# Reshaping a minibinder against a bacterial molybdopterin molybdotransferase

The starting design, a 64-residue minibinder, slotted its fourth strand between two strands of a bacterial molybdopterin molybdotransferase, with its helix and first strand lying alongside. All structures and binding outcomes here were computed, not measured.

Target: MKHALIPILGLAAPSGTGKTTLLTQLIPQLKQHDIRVGLIKHSHHNFQIDKPGKDSFRLREAGATPVMLVSSHRRAIITEFATPEEPSLNEQLKYFDQSSLDLILVEGFKSETFPKIELHRPSLELAQLYPDDSSIIAIATDHEISIKREIITLDLNNIPQIADFILRTFLKKHD

Starting binder: SFEIIFELSKDDLDIAELIKDYFADNEDVTVTIEKDGDNIKLKIKFSDNYSGKYISITLFLVIR

The predicted pose of the binder on its target:
Amino acid sequence: MKHALIPILGLAAPSGTGKTTLLTQLIPQLKQHDIRVGLIKHSHHNFQIDKPGKDSFRLREAGATPVMLVSSHRRAIITEFATPEEPSLNEQLKYFDQSSLDLILVEGFKSETFPKIELHRPSLELAQLYPDDSSIIAIATDHEISIKREIITLDLNNIPQIADFILRTFLKKHD
Amino acid sequence: SFEIIFELSKDDLDIAELIKDYFADNEDVTVTIEKDGDNIKLKIKFSDNYSGKYISITLFLVIR
Repeated sequence: MKHALIPILGLAAPSGTGKTTLLTQLIPQLKQHDIRVGLIKHSHHNFQIDKPGKDSFRLREAGATPVMLVSSHRRAIITEFATPEEPSLNEQLKYFDQSSLDLILVEGFKSETFPKIELHRPSLELAQLYPDDSSIIAIATDHEISIKREIITLDLNNIPQIADFILRTFLKKHD
Repeated sequence: SFEIIFELSKDDLDIAELIKDYFADNEDVTVTIEKDGDNIKLKIKFSDNYSGKYISITLFLVIR
């Protein structure tokens, strides 16, 4: 990925799996090991199900697209357009100041190829993703699962183990 | 209608409010910020009258 200047690692999970709860616990442990972490969250939607966009001028068409909203430590990029040509993760990385970071965690961009950890709770009764997605390098689960191909298995409730995997296996930091 | 939901932390409130202000004058978009302890949900609801054809929102968060 051309504009990734530091490692990027995805989280692959459906809504309700506990991604935000995991991140809230995980990022402080990475910081204890001097890893400066950025987080990208992405969502998109195509509204062209039988609805022509005739009133796009009343929406922010008078303003530029994309639009960047900036605070001291956060940015949001909002892209509104007539055709469904969404920006790639690679293009979005241009807008992130990577020089102050050691790792970028990514939620979203599900169809793009980059290393990901799957979060899986069997109680949600959803299919595992990793059998059909070779970009998934590990699966973190809260119960025993059927292994469908060789993959690193992590305990979703063991935050130090997940942090250690990221540090030693993904980032390859050996202290 | 359609709704985009970002699950964020309380430290992300500043960017959540900027997004709410960005859409404030758009009658077809309603932004709600729900607080639950140290977590917030940023909900962006697009009415059936929303004239855009495609939307992408990307948040870049530096966690402190």

Each mutant was built on the incumbent, the best design so far, and compared with it. Mutated residues belong to the binder, and their contact partners to the target.

## The inserted strand and its flanking loops

D12S/F46Y/F60R altered Asp12, salt-bridged to Arg74; Phe46, resting on Phe47; and Phe60, nestled against Ile40, Ile77 and Phe96. It left a far weaker predicted binder, with no reliable pose. Placing a charge among hydrophobic residues may have hurt, but no mutation was isolated.

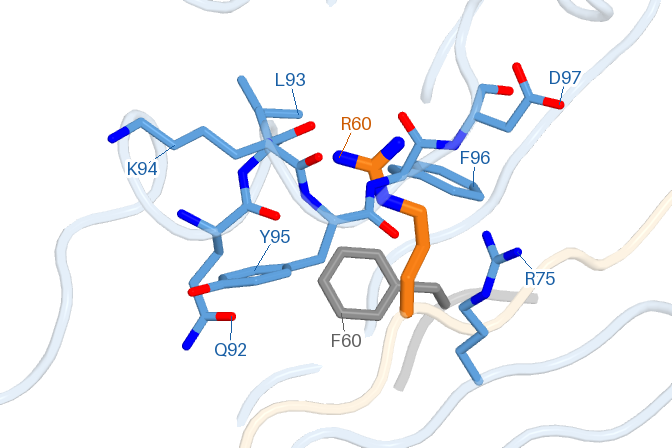
F60R overlaid on the earlier pose, with the old side chain gray, the new one orange, and target residues including Arg75 and Phe96 blue. Dashes in these pictures mark polar contacts in a single prediction; a bond that most other predictions lack is treated as absent in the text.

I55S shortened a side chain touching His45, Phe47 and Glu80. Computed binding was far weaker. Serine kept the backbone hydrogen bond to His45 but none of the packing, suggesting that strand pairing needed hydrophobic support here.

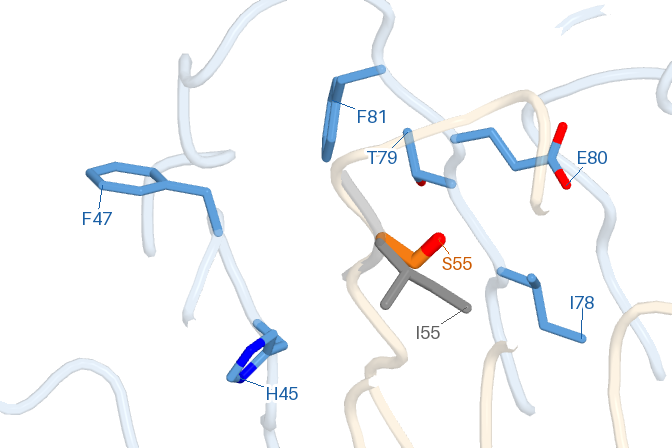
I55S beside target His45, Phe47 and Glu80.

F23Y/S51K/K53R changed Phe23, on Ile78; Ser51, grazing Asp55; and Lys53, against Gln48 and Ala82. Predicted affinity came out about even. Tyr23 kept Ile78, Lys51 reached Phe47, and Arg53 formed a salt bridge with Glu80. Its nearness to the target's positive Arg60, and lost hydrogen bonds to Glu80 elsewhere, may have offset the gains.

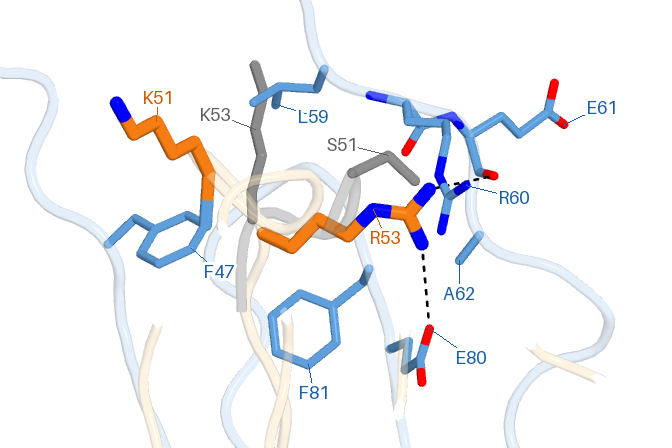
K53R and S51K near target Phe47, Arg60 and Glu80.

D11S/F46Y/L61F replaced Asp11, whose backbone bonded to Arg74; Phe46, on Phe47; and Leu61, against Leu39, Lys41 and Arg74. With these in place, modelled engagement was worse. Ser11 and Phe61 kept the same partners, but Tyr46 left Phe47, and binder Lys53 lost its backbone pairing there. That loosening was a possible cause.

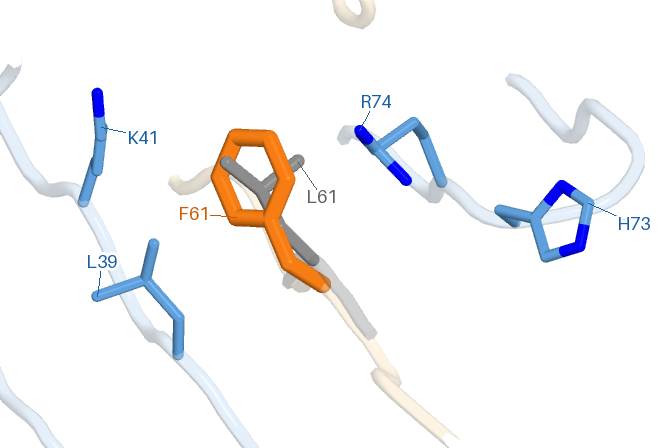
L61F beside target Leu39, Lys41 and Arg74.

K53R alone replaced the lysine that paired with Phe47 and touched Gln48 and Ala82. The prediction marked it as probably neutral. Arginine retained Phe47 and Gln48, consistent with a conservative swap.

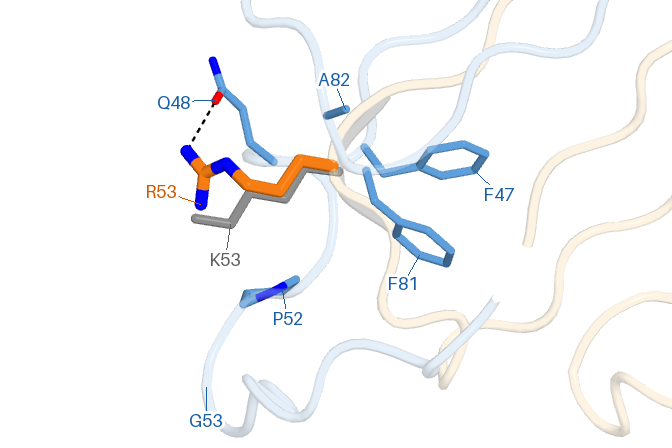
K53R near target Phe47, Gln48 and Ala82.

## Around the target's His44, Phe47 and Phe96

Y54S removed a ring that lay against His44, His45 and Asn46 and hydrogen-bonded to Glu86. The mutant was predicted to gain affinity and became the incumbent. Ser54 kept Asn46 and bonded to Thr83's backbone, while binder Ile55 and Ser56 gained hydrogen bonds to His44. The smaller residue probably let the strand settle more snugly.

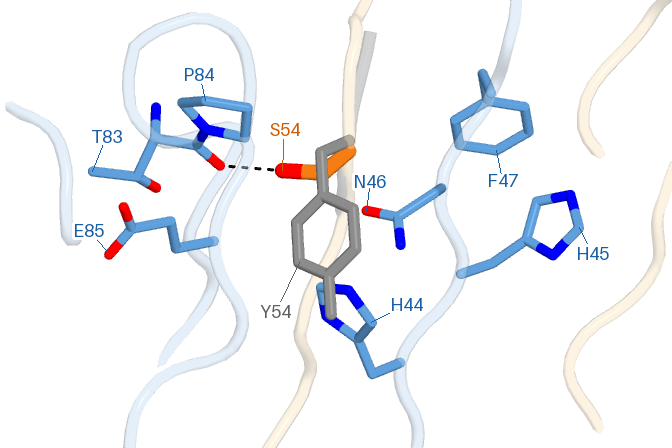
Y54S among target His44, Asn46 and Thr83.

D12K/N49Y/S51T reversed the charge facing Arg74 and changed Asn49 and Ser51, which had little contact. It left a far weaker predicted binder that could not be placed reliably. Repulsion from target Arg74 was a plausible but unisolated cause.

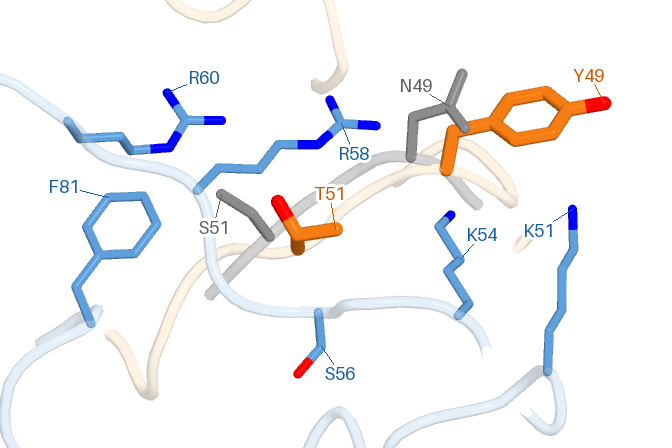
N49Y and S51T overlaid on the earlier pose, near target Arg58, Arg60 and Phe81.

S56H enlarged a serine that bonded to His44 and touched Pro87. Computed binding fell sharply. Histidine added contacts, including His42, Phe81 and Glu86, but binder Ile55 lost its bond to His44. The ring may have crowded a site suited to a small residue.

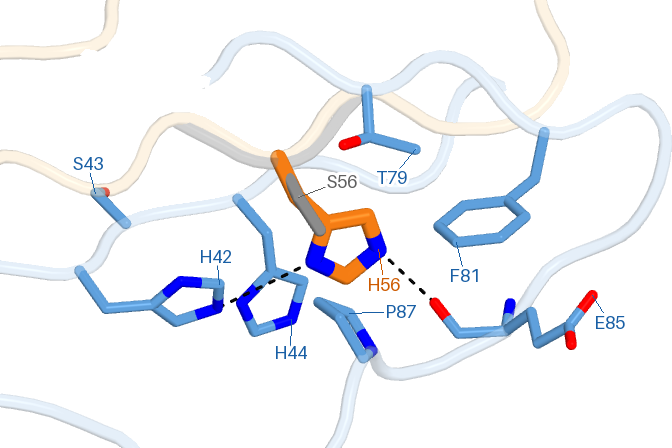
S56H among target His42, His44 and Phe81.

I15E/F46I/F60Y changed Ile15, packed against Leu69 and Ala76; Phe46, on Phe47; and Phe60, beside Ile77 and Phe96. Predicted affinity came out far behind, without a dependable pose. Burying glutamate beneath the helix might have been costly, though the other mutations could have contributed.

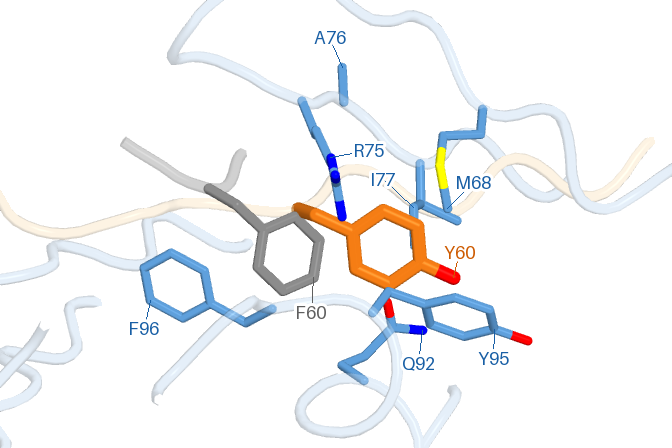
F60Y overlaid on the earlier pose, near target Ile77, Gln92 and Phe96.

F2N/Y50V/K53W altered three neighbours of target Phe47; Phe2 also touched His45, and Tyr50 bonded to Glu80. In the model, the target was engaged about as well as before. Asn2 bonded to His45, Val50 touched Phe47 and Leu59, and Trp53 spread across Phe47, Glu80 and Phe81. Gains and losses apparently balanced.

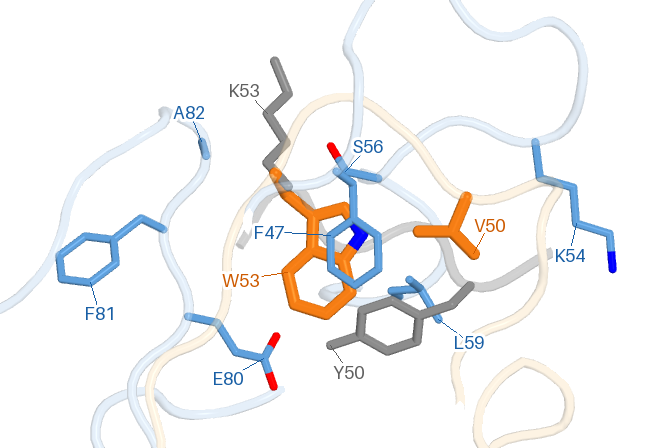
K53W and Y50V near target Phe47, Leu59 and Glu80.

F60I replaced the ring contacting Ile40, Ile77, Gln92 and Phe96. By computation, this was probably neutral. Isoleucine stayed paired with Arg75 and leaned on Ile77, Tyr95 and Phe96, suggesting that hydrophobicity mattered more than aromaticity.

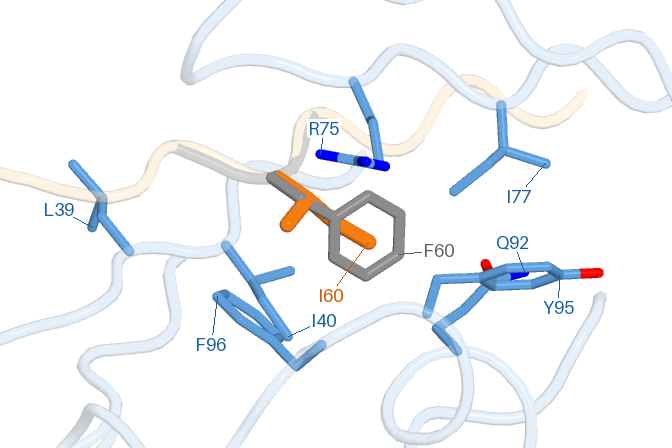
F60I beside target Ile77, Tyr95 and Phe96.

I55Y enlarged the residue lying against Phe47 and Glu80. The mutant was predicted to lose affinity. Tyrosine touched Ile78 and hydrogen-bonded to Glu80 but, like serine earlier, gave up Phe47. Isoleucine's shape seemed the better fit.

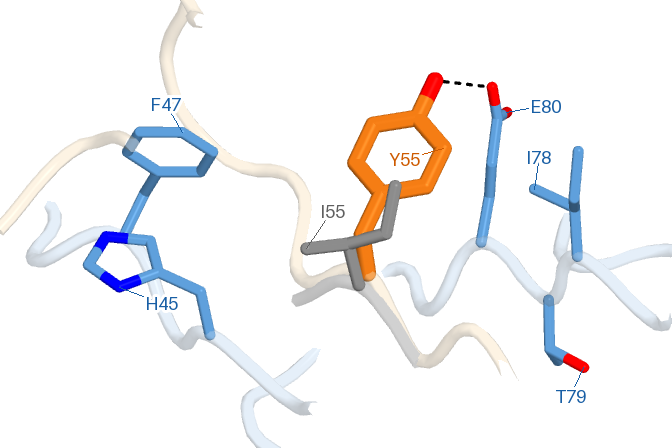
I55Y beside target Phe47, Ile78 and Glu80.

## The binder's termini and the rim near target Arg58

N49A/K53R/I63F changed Asn49, which lacked a steady partner; Lys53, paired with Phe47; and Ile63, on Ile27. It left a stronger predicted binder, the new incumbent. Ala49 only brushed the target, Arg53 formed a salt bridge with Glu80 and bonded to Arg60's backbone, and Phe63 added Leu39. Binder Glu27 and Asp28 also gained salt bridges to Arg58. Charge pairing and fuller packing may both have helped, although K53R alone had earlier appeared neutral.

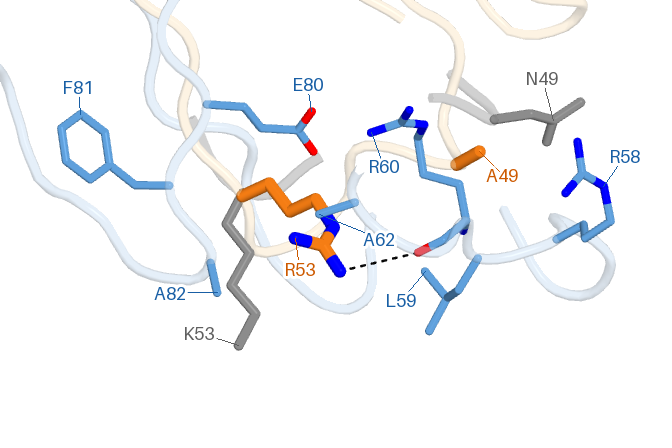
K53R and N49A near target Arg58, Arg60 and Glu80.

E7D/I55V/R64N shortened Glu7, whose backbone bonded to Thr20 and Lys41; Ile55, on Phe47 and Ile78; and Arg64, against His73. With these in place, modelled engagement worsened. Their hydrogen bonds survived, but Val55 lost Ile78, Asn64 stopped packing against His73, and binder Glu27 lost its salt bridge. Any of these could have contributed.

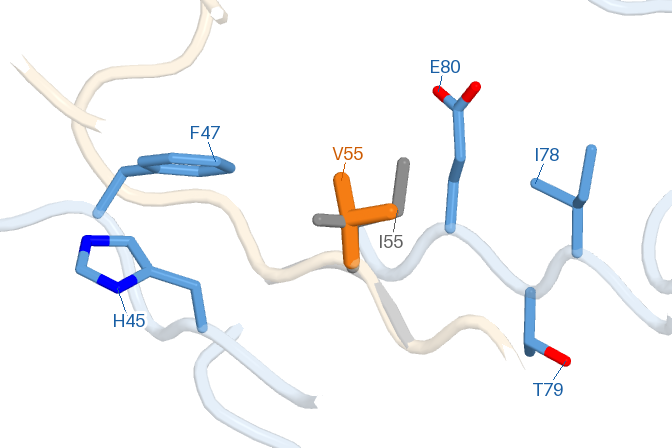
I55V beside target Phe47 and Ile78.

F2N/F23Y/R64N replaced Phe2, on His45 and Phe47; Phe23, on Ile78; and Arg64, bonded to Lys31 and His73. The prediction indicated a probably better binder, which became the incumbent. Asn2 kept Phe47, Tyr23 kept Ile78, and Asn64 merely skimmed Lys31, while binder Ser1 and Ile4 reached His45. These contacts did not clearly explain the gain.

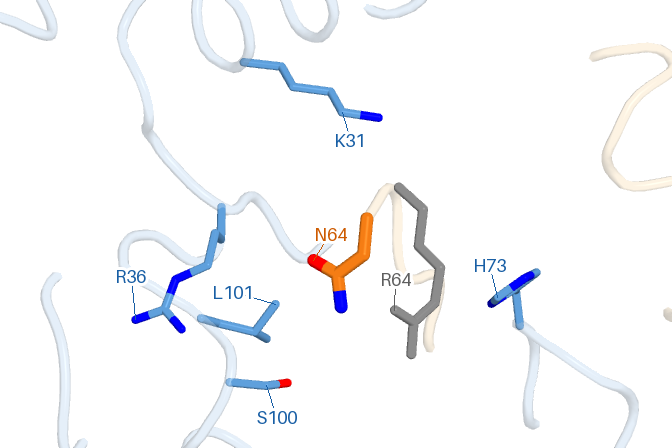
R64N near target Lys31 and His73.

S54K lengthened the serine now bonded to the backbones of Thr83 and Glu85. The mutant was predicted to lose much affinity. Those bonds vanished, as did binder Ile55's bond to His44, although lysine lay against Asn46 and Phe81. Like tyrosine, it was probably too large.

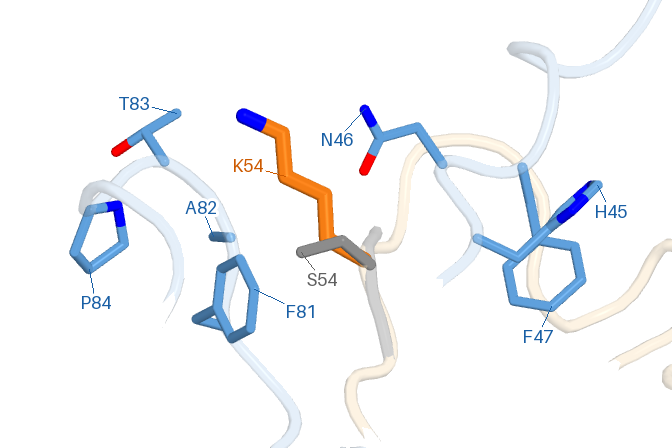
S54K among target Asn46, Phe81 and Thr83.

F6N/L18V/S51H changed Phe6, spanning Lys41 to Ser43; Leu18, on Ser71; and Ser51, bonded to Gln48's backbone. Computed binding was far weaker, and no trustworthy pose emerged. Losing the ring's broad contact was one possible reason.

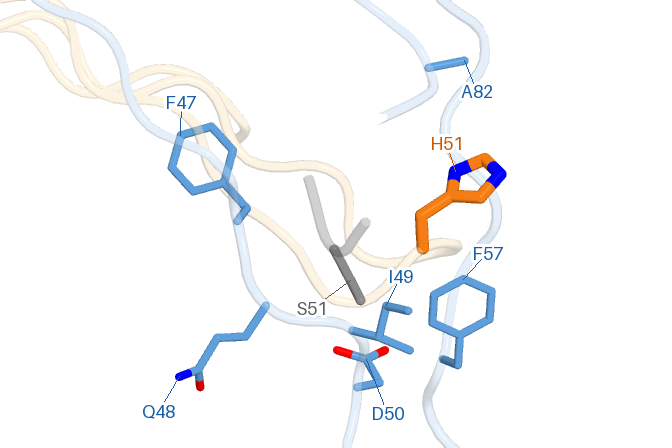
S51H overlaid on the earlier pose, near target Phe47, Gln48 and Phe57.

E3L/D28W/G52H replaced Glu3, grazing His45; Asp28, salt-bridged to Arg58; and Gly52, paired with Phe47. Predicted affinity came out behind. Leu3 remained peripheral, while Trp28 met Arg60 and His52 met Phe57, apparently a poor exchange for the salt bridge and backbone bond.

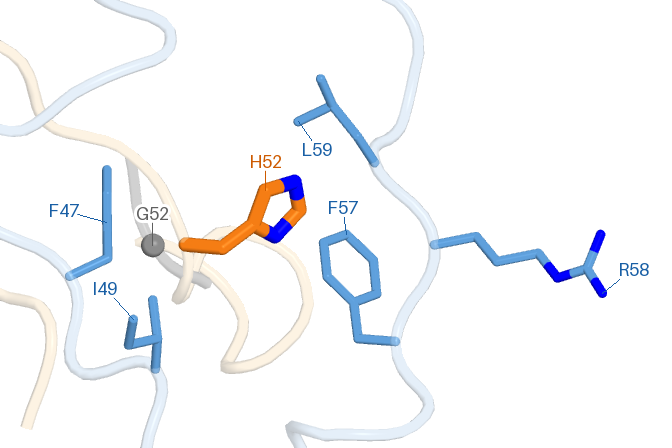
G52H near target Phe47, Phe57 and Arg58.

## The whole interface

The best design carried F2N/F23Y/N49A/K53R/Y54S/I63F/R64N and was predicted to bind far better than the start, with a confidently modelled interface.

Final binder: SNEIIFELSKDDLDIAELIKDYYADNEDVTVTIEKDGDNIKLKIKFSDAYSGRSISITLFLVFN

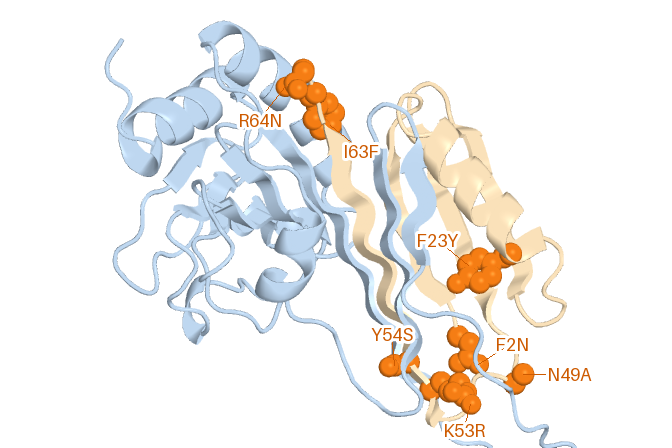
The final complex, with the target pale blue, the binder pale orange and side chains differing from the start as orange spheres.

The predictions favored a binder whose residues 52 to 62 paired with the target's backbone. Along that strand they preferred small serines at 54 and 56, isoleucine at 55 against target Phe47, and hydrophobic phenylalanine or isoleucine at 60, while position 53 tolerated variety. Bulk at 54 or 56, and serine or tyrosine at 55, were the clearest things to avoid.

Less certainly, since the evidence came from combined mutations, they favored keeping the binder's hydrophobic Phe6, Ile15 and Phe46, with acidic residues at 12 facing target Arg74 and at 27 and 28 facing target Arg58. Mutants that broke those salt bridges, or put charge at binder position 15 or 60, were all predicted to bind worse.